A tyrosine at the end of a short helix stood out in this site, with a patch of leucines on one side and acidic residues close by. It belonged to the target, an RNA polymerase sigma factor 70 region 4 type 2 domain-containing protein from Mycobacteriales.

Target sequence: MSDDSAAQRERALRALPLPYSLALRLRDAGVTPDAICEYLDIDVSALAGLYRIAEAKLAAAQERPVKPSDQDAEL

Starting minibinder, 88 residues: PSEKAKYFGFKSEKELKDFEKKAKKDIKKQIKAYKKAKGNGEKSEEYKKAIDTALKILKKRGKTKAEKRLAAMFLVDIIEEFKKIANQ

This is the structural model for those sequences.
Amino acid sequence: MSDDSAAQRERALRALPLPYSLALRLRDAGVTPDAICEYLDIDVSALAGLYRIAEAKLAAAQERPVKPSDQDAEL
Amino acid sequence: PSEKAKYFGFKSEKELKDFEKKAKKDIKKQIKAYKKAKGNGEKSEEYKKAIDTALKILKKRGKTKAEKRLAAMFLVDIIEEFKKIANQ
């Protein structure tokens, strides 16, 4: 909604694994479900589950302060 | 192969570069065409047609799993460019 929220969303999308971020970006751009599945090479039955996971990961990334990390947290 | 080639699933850097070159030519052509046809905003028929045309071109070009994945990134990119044009 606000420009600050859009920037936070963009940063969170960049942190998501490729299939999740692409699915959300294509949906937000208005691409049809059939075309999204073709670009991602998944079955249409998998798309709803992919969205649920992607949205959960996006929400988590937006709520936490972001720090540079590749795979694991530093210990 | 590069990290980008591995990430999308290309067998070699050459396959990645060849696909990128062709896809970038398609995208440049479509952006130029939309600039000429520019409609008023994102609800215009010109905008909707531009998205549909880009979608068809990139679907046709992406044959392998890796190509389809990279084509999806190009589709996101070109739609963002169309939005910039439509709103200027």
């Amino acid at each position: 909604m606000s420009d600050d929220s859009a920037a936070q969303r963009e940063r969170a999308l960049r942190a998501l694994p490729l299939p999740y971020s692409l699915a959300l970006r294509l949906r937000d751009a208005g691409v049809t479900p059939d075309a999204i599945c073709e670009y991602l090479d998944i079955d249409v039955s998998a798309l709803a589950g992919l969205y649920r996971i992607a949205e959960a990961k996006l929400a988590a990334a937006q709520e936490r302060p972001v720090k540079p990390s590749d795979q694991d947290a530093e210990l | 192969p590069s990290e980008k080639a591995k990430y999308f699933g290309f067998k070699s850097e050459k396959e990645l570069k060849d696909f990128e070159k062709k896809a970038k030519k398609d995208i440049k052509k479509q952006i130029k065409a939309y600039k000429k046809a520019k409609g008023n905003g994102e609800k215009s028929e010109e905008y909707k047609k531009a998205i549909d045309t880009a979608l068809k071109i990139l679907k046709k070009r992406g044959k392998t799993k890796a190509e389809k994945r990279l084509a999806a990134m190009f589709l996101v990119d070109i739609i963002e460019e169309f939005k910039k044009i439509a709103n200027q």

All structures here were predicted, and the binding outcomes were computed from them rather than measured.

At the start, Leu55 and Lys59 in the binder's helix 3 met that tyrosine, Tyr39. Helix 4 lay across the target's Leu18, Leu22, Arg25, Leu26, Ala29 and Tyr39, while Tyr7 and Phe8 in the binder's helix 1 reached target Leu18.

## Mutant 1: M73R

With M73R, predicted association was on par with the starting design, which remained the current lead. In helix 4, methionine had rested on target Leu18 and Leu22, whereas arginine only grazed Leu18. The binder shifted, and new contacts with target Leu75 and Ala29 may have offset the losses.

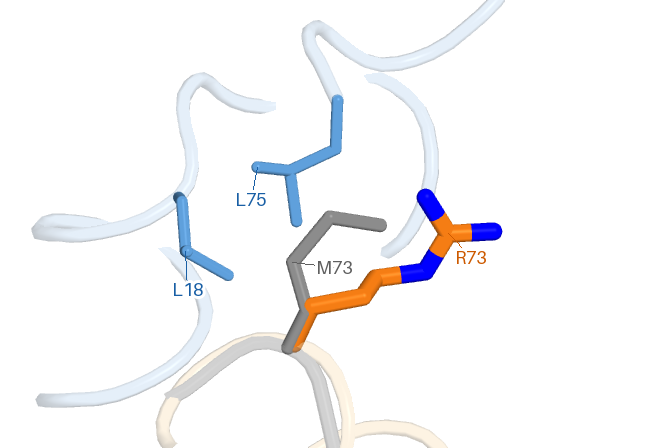
M73R near target Leu18 and Leu75, with the old binder laid onto the new pose (old side chain gray, new orange, target blue). Only one of the repeated predictions is pictured each time, with dashes for its possible hydrogen bonds; the text follows the consensus of the predictions, so the two can differ.

## Mutant 2: L55Y and A71F

Together, L55Y and A71F reduced modelled target engagement. Binder Leu55 had contacted target Ala35 and Tyr39, and binder Ala71 had just brushed Tyr39. The mutant could not be placed reliably, perhaps because two new rings crowded that tyrosine.

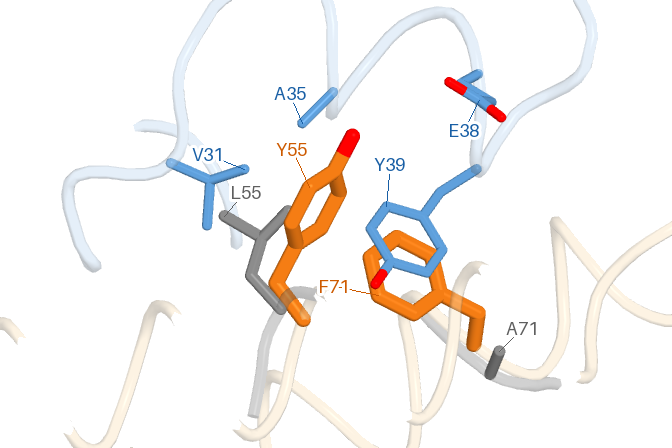
L55Y and A71F laid onto the earlier pose, beside target Val31, Ala35, Glu38 and Tyr39.

## Mutant 3: L55N

The effect of L55N on predicted binding was strongly positive, making this the current lead. Asparagine gave up leucine's packing against target Ala35 and Tyr39, but kept the backbone hydrogen bond to Tyr39 and added one from its side chain. A compact amide apparently suited the partly polar tyrosine better than a hydrocarbon did.

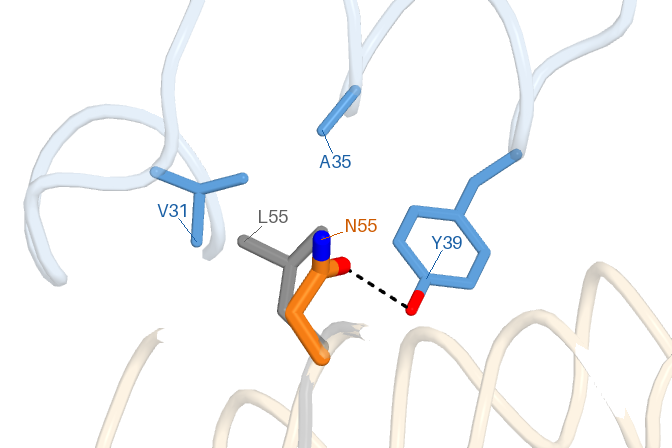
L55N beside target Val31, Ala35 and Tyr39.

## Mutant 4: A71V

In the model, A71V appeared to leave the design worse at binding. Both alanine and valine sat against target Tyr39, so the contacts did not explain the drop. Valine's branched shape is less comfortable in a helix, which may have mattered in helix 4.

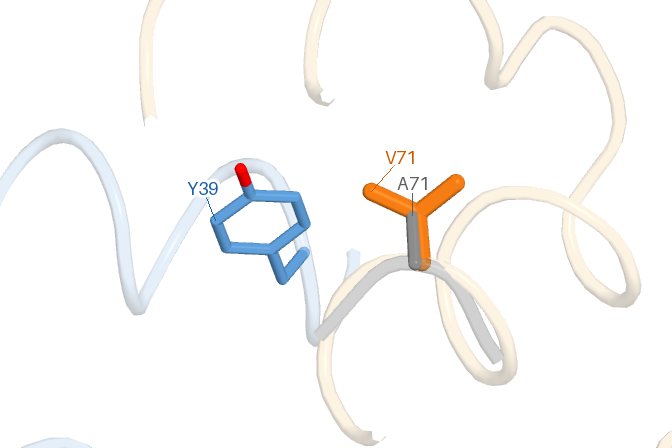
A71V next to target Tyr39.

## Mutant 5: K65G and A72F

For the binder carrying K65G and A72F, predicted association was heavily disfavored, and no reliable pose emerged. In helix 4, Lys65 had scarcely reached target Asp41, while Ala72 had nestled among target Leu22, Leu26 and Tyr39. Glycine could have loosened the helix, or phenylalanine could have overfilled the recess.

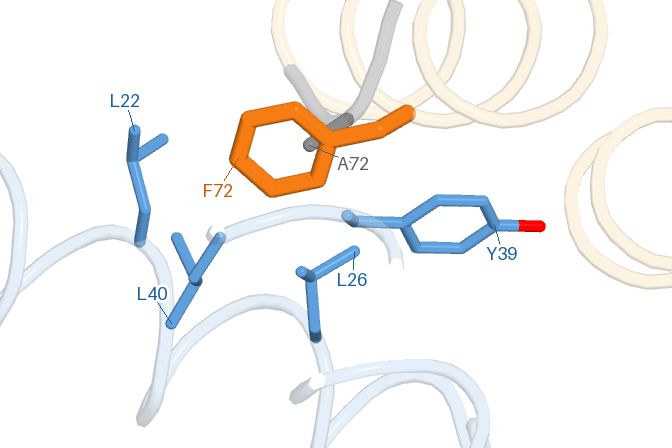
A72F among target Leu22, Leu26, Tyr39 and Leu40.

## Mutant 6: V76Y and K83L

V76Y with K83L sharply reduced computed engagement and left the binder's placement uncertain. In helix 4, Val76 had lain against target Arg25 and Leu26, and Lys83 had skimmed target Asp28 and Ala29. Tyrosine may have been too bulky, though neither mutation was tested alone.

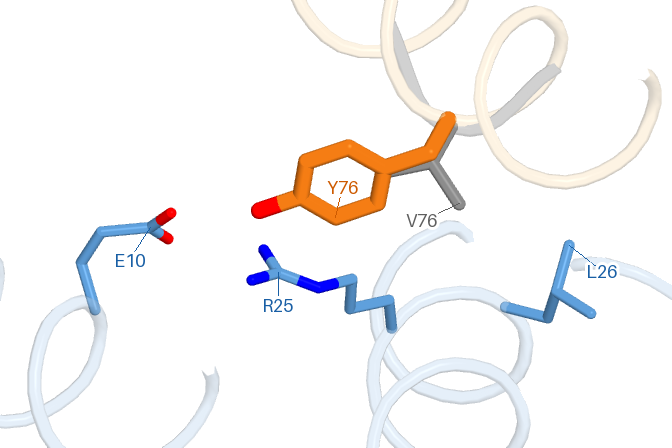
V76Y laid onto the earlier pose, near target Glu10, Arg25 and Leu26.

## Mutant 7: R69Y

R69Y had a positive effect on predicted binding and joined L55N in the current lead. Arginine at this helix 4 position had contacted only target Leu18, but tyrosine also covered Pro19, Leu22 and Leu40. A broad ring probably matched this nonpolar patch better than a flexible, charged chain.

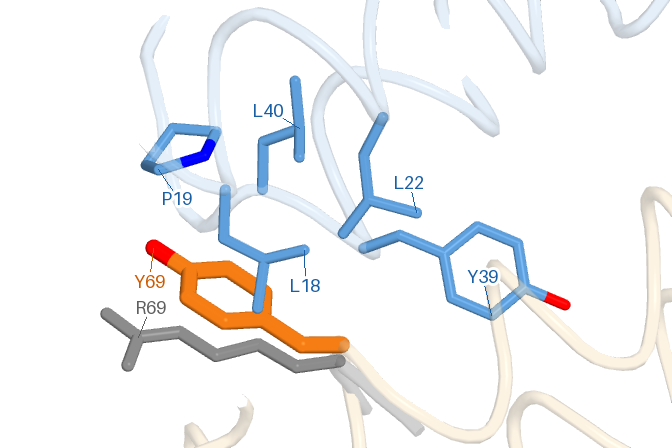
R69Y with target Leu18, Pro19, Leu22, Tyr39 and Leu40.

## Mutant 8: L58Y

L58Y appeared to make the design a poorer binder in the model. Leucine and tyrosine alike made only glancing contact from helix 3 to target Tyr39. The larger ring gained nothing, but the contacts offered no clear reason for the decline.

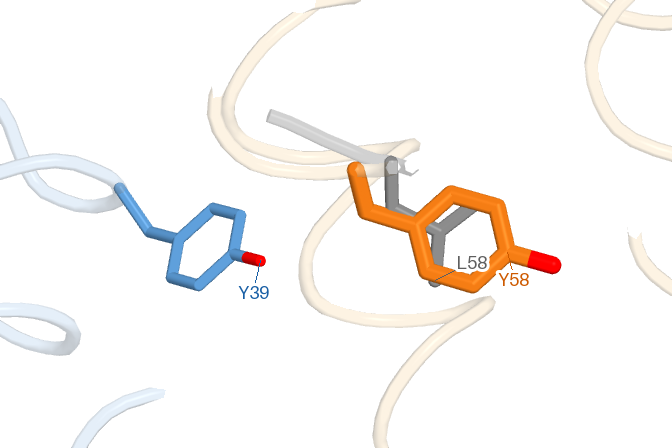
L58Y near target Tyr39.

## Mutant 9: A72F

With A72F alone, predicted association was strongly disfavored relative to the current lead. Alanine's fit against target Leu22, Leu26 and Tyr39 gave way to an uncertain pose. Phenylalanine was thus damaging even without K65G, suggesting that the recess had little room to spare.

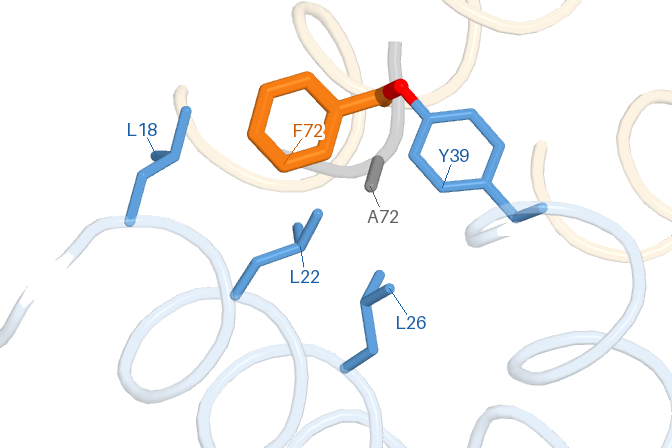
A72F with target Leu18, Leu22, Leu26 and Tyr39.

## Mutant 10: Y7R and K59M

Y7R and K59M improved modelled engagement, and both entered the current lead. In helix 1, arginine kept tyrosine's contact with target Leu18 and added hydrogen bonds to the backbone of target Arg14 and Leu16, a natural role for a long hydrogen bond donor.

In helix 3, methionine lost lysine's salt bridge to target Glu38, still lay against Glu38 and Tyr39, and reached Ala35. Binder Lys68 also gained a salt bridge to target Asp41. Either mutation, or both, could have supplied the benefit.

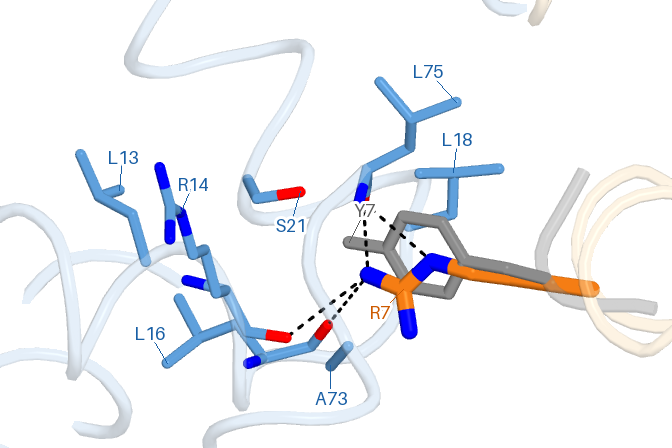
Y7R with nearby target residues, including Arg14, Leu16 and Leu18.

## Mutant 11: A72Y

The predicted effect of A72Y on binding was strongly negative. Tyrosine formed a hydrogen bond to the backbone of target Tyr39 but lost alanine's contact with target Leu26. The binder shifted: its Asn55 lost the backbone bond to Tyr39, and its Met59 left target Ala35 and Glu38. The ring seemed to pry helix 3 away.

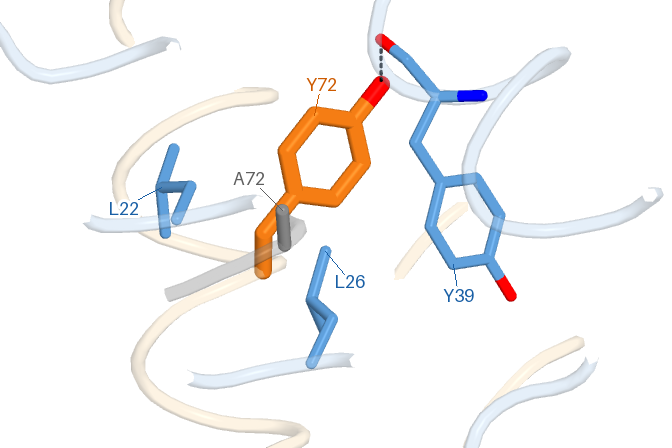
A72Y among target Leu22, Leu26 and Tyr39.

## Mutant 12: Y69M

In the model, Y69M appeared to weaken binding. Methionine retained the contacts with target Leu18, Pro19 and Leu22 but missed Leu40, and binder Met73 came off target Arg25. The slimmer side chain probably covered the patch less completely.

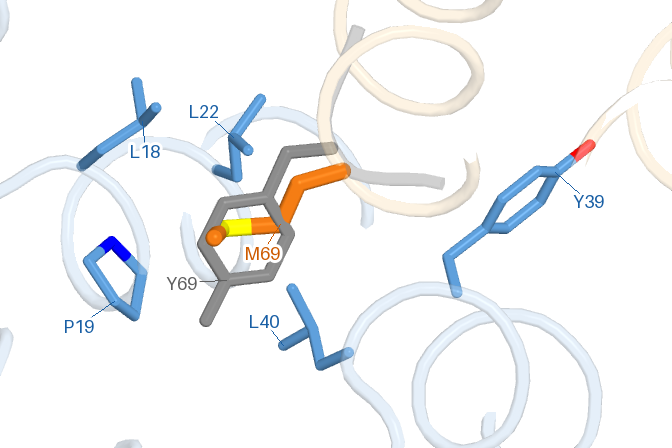
Y69M beside target Leu18, Pro19, Leu22, Tyr39 and Leu40.

## Mutant 13: V76M

For the V76M binder, computed association was less favorable than for the current lead. Methionine met target Arg25 and Leu26 just as valine had. However, binder Ala72 lost target Leu22 and binder Met73 lost target Arg25, hinting that the longer chain disturbed its neighbors.

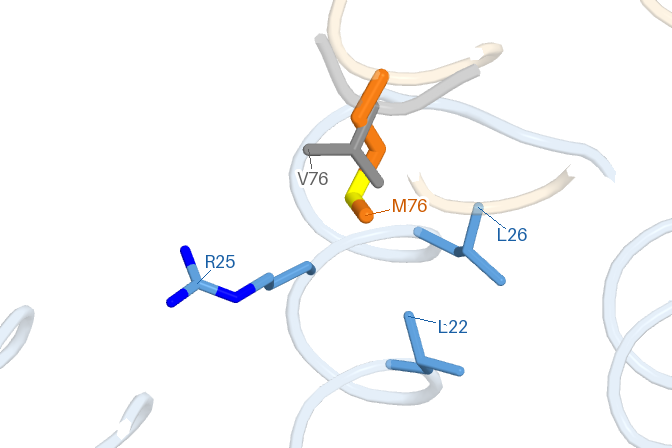
V76M near target Leu22, Arg25 and Leu26.

## Mutant 14: A72L

A72L greatly reduced predicted engagement. Leucine kept alanine's contacts with target Leu22 and Tyr39 but not Leu26. Although binder Lys83 now reached target Ala29, helix 3 lost the same contacts as with A72Y. Even a side chain without a ring seemed too large here.

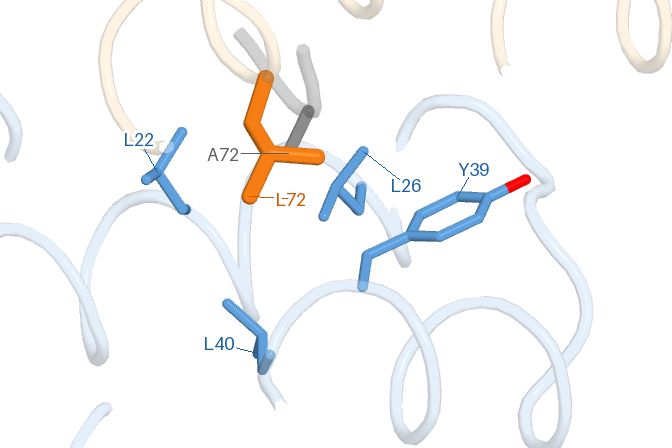
A72L among target Leu22, Leu26, Tyr39 and Leu40.

## Mutant 15: R7Y and M73Q

The combined effect of R7Y and M73Q on modelled binding was negative. The restored tyrosine still touched target Leu18 but lacked arginine's bonds to the backbone of target Arg14 and Leu16. Glutamine only skimmed target Leu22 and Arg25, where methionine had packed. Either loss could have been responsible.

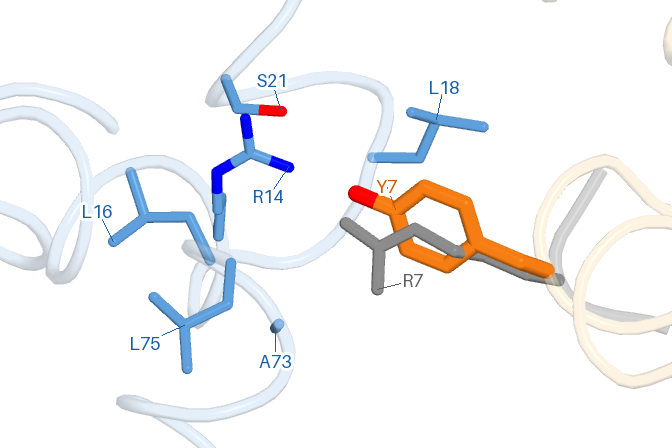
R7Y near target residues including Arg14, Leu16 and Leu18.

## Mutant 16: R7G and L75V

In the model, R7G and L75V appeared to leave the design far worse at binding. Glycine lost arginine's hydrogen bonds and hardly reached target Leu18. In helix 4, valine kept leucine's contact with target Tyr39 but fell short of Val31. Binder Asn55 also lost its backbone bond to Tyr39, and binder Met73 left target Arg25. Neither mutation could be singled out.

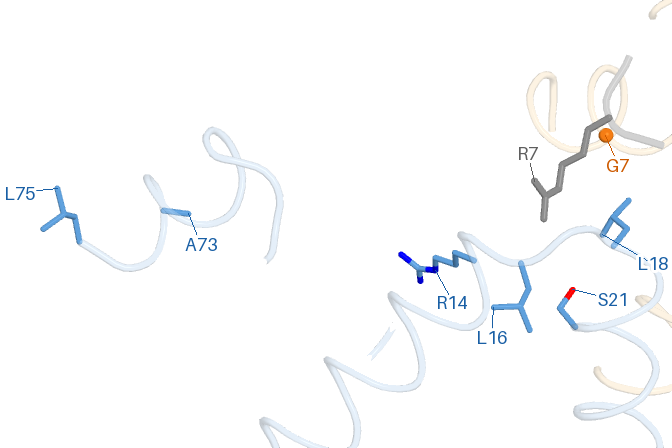
R7G with surrounding target residues, including Arg14, Leu16 and Leu18.

## Mutant 17: Y69F

With Y69F, predicted association was disfavored relative to the current lead. Like tyrosine, phenylalanine covered target Leu18, Pro19, Leu22 and Leu40, but binder Arg7 lost its bond to the backbone of target Arg14. The hydroxyl seemed to matter, though the local contacts did not show why.

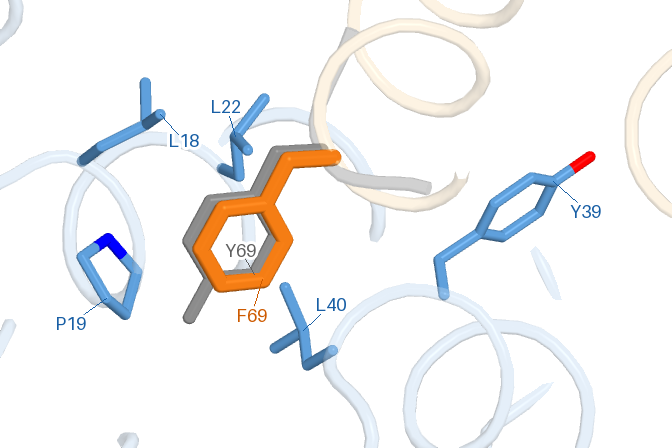
Y69F beside target Leu18, Pro19, Leu22, Tyr39 and Leu40.

## What this target wanted

The best design was mutant 10, which carried Y7R, L55N, K59M and R69Y and was predicted to bind far better than the start.

Final sequence: PSEKAKRFGFKSEKELKDFEKKAKKDIKKQIKAYKKAKGNGEKSEEYKKAIDTANKILMKRGKTKAEKYLAAMFLVDIIEEFKKIANQ

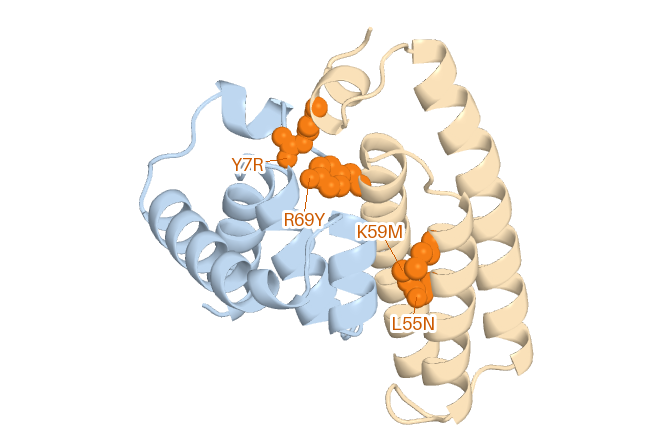
The final complex, with the target pale blue, the binder pale orange and side chains that differ from the start as orange spheres.

The predictions favored surrounding target Tyr39 with a small hydrogen bonding partner, binder Asn55, and with packing from binder Met59, Lys68, Ala71, Ala72 and Leu75. Over the target's Leu18, Pro19, Leu22 and Leu40, they preferred tyrosine at binder position 69 to arginine, methionine or phenylalanine. Binder Arg7, which bonded to the target's backbone, and Met59 were favored as a pair.

Above all, the predictions favored keeping side chains small where helix 4 lay close to the target. Binder position 72 wanted alanine, with leucine, phenylalanine and tyrosine all faring far worse. Alanine at 71 and valine at 76 also beat the larger residues tried, so extra bulk along this face was the main thing to avoid.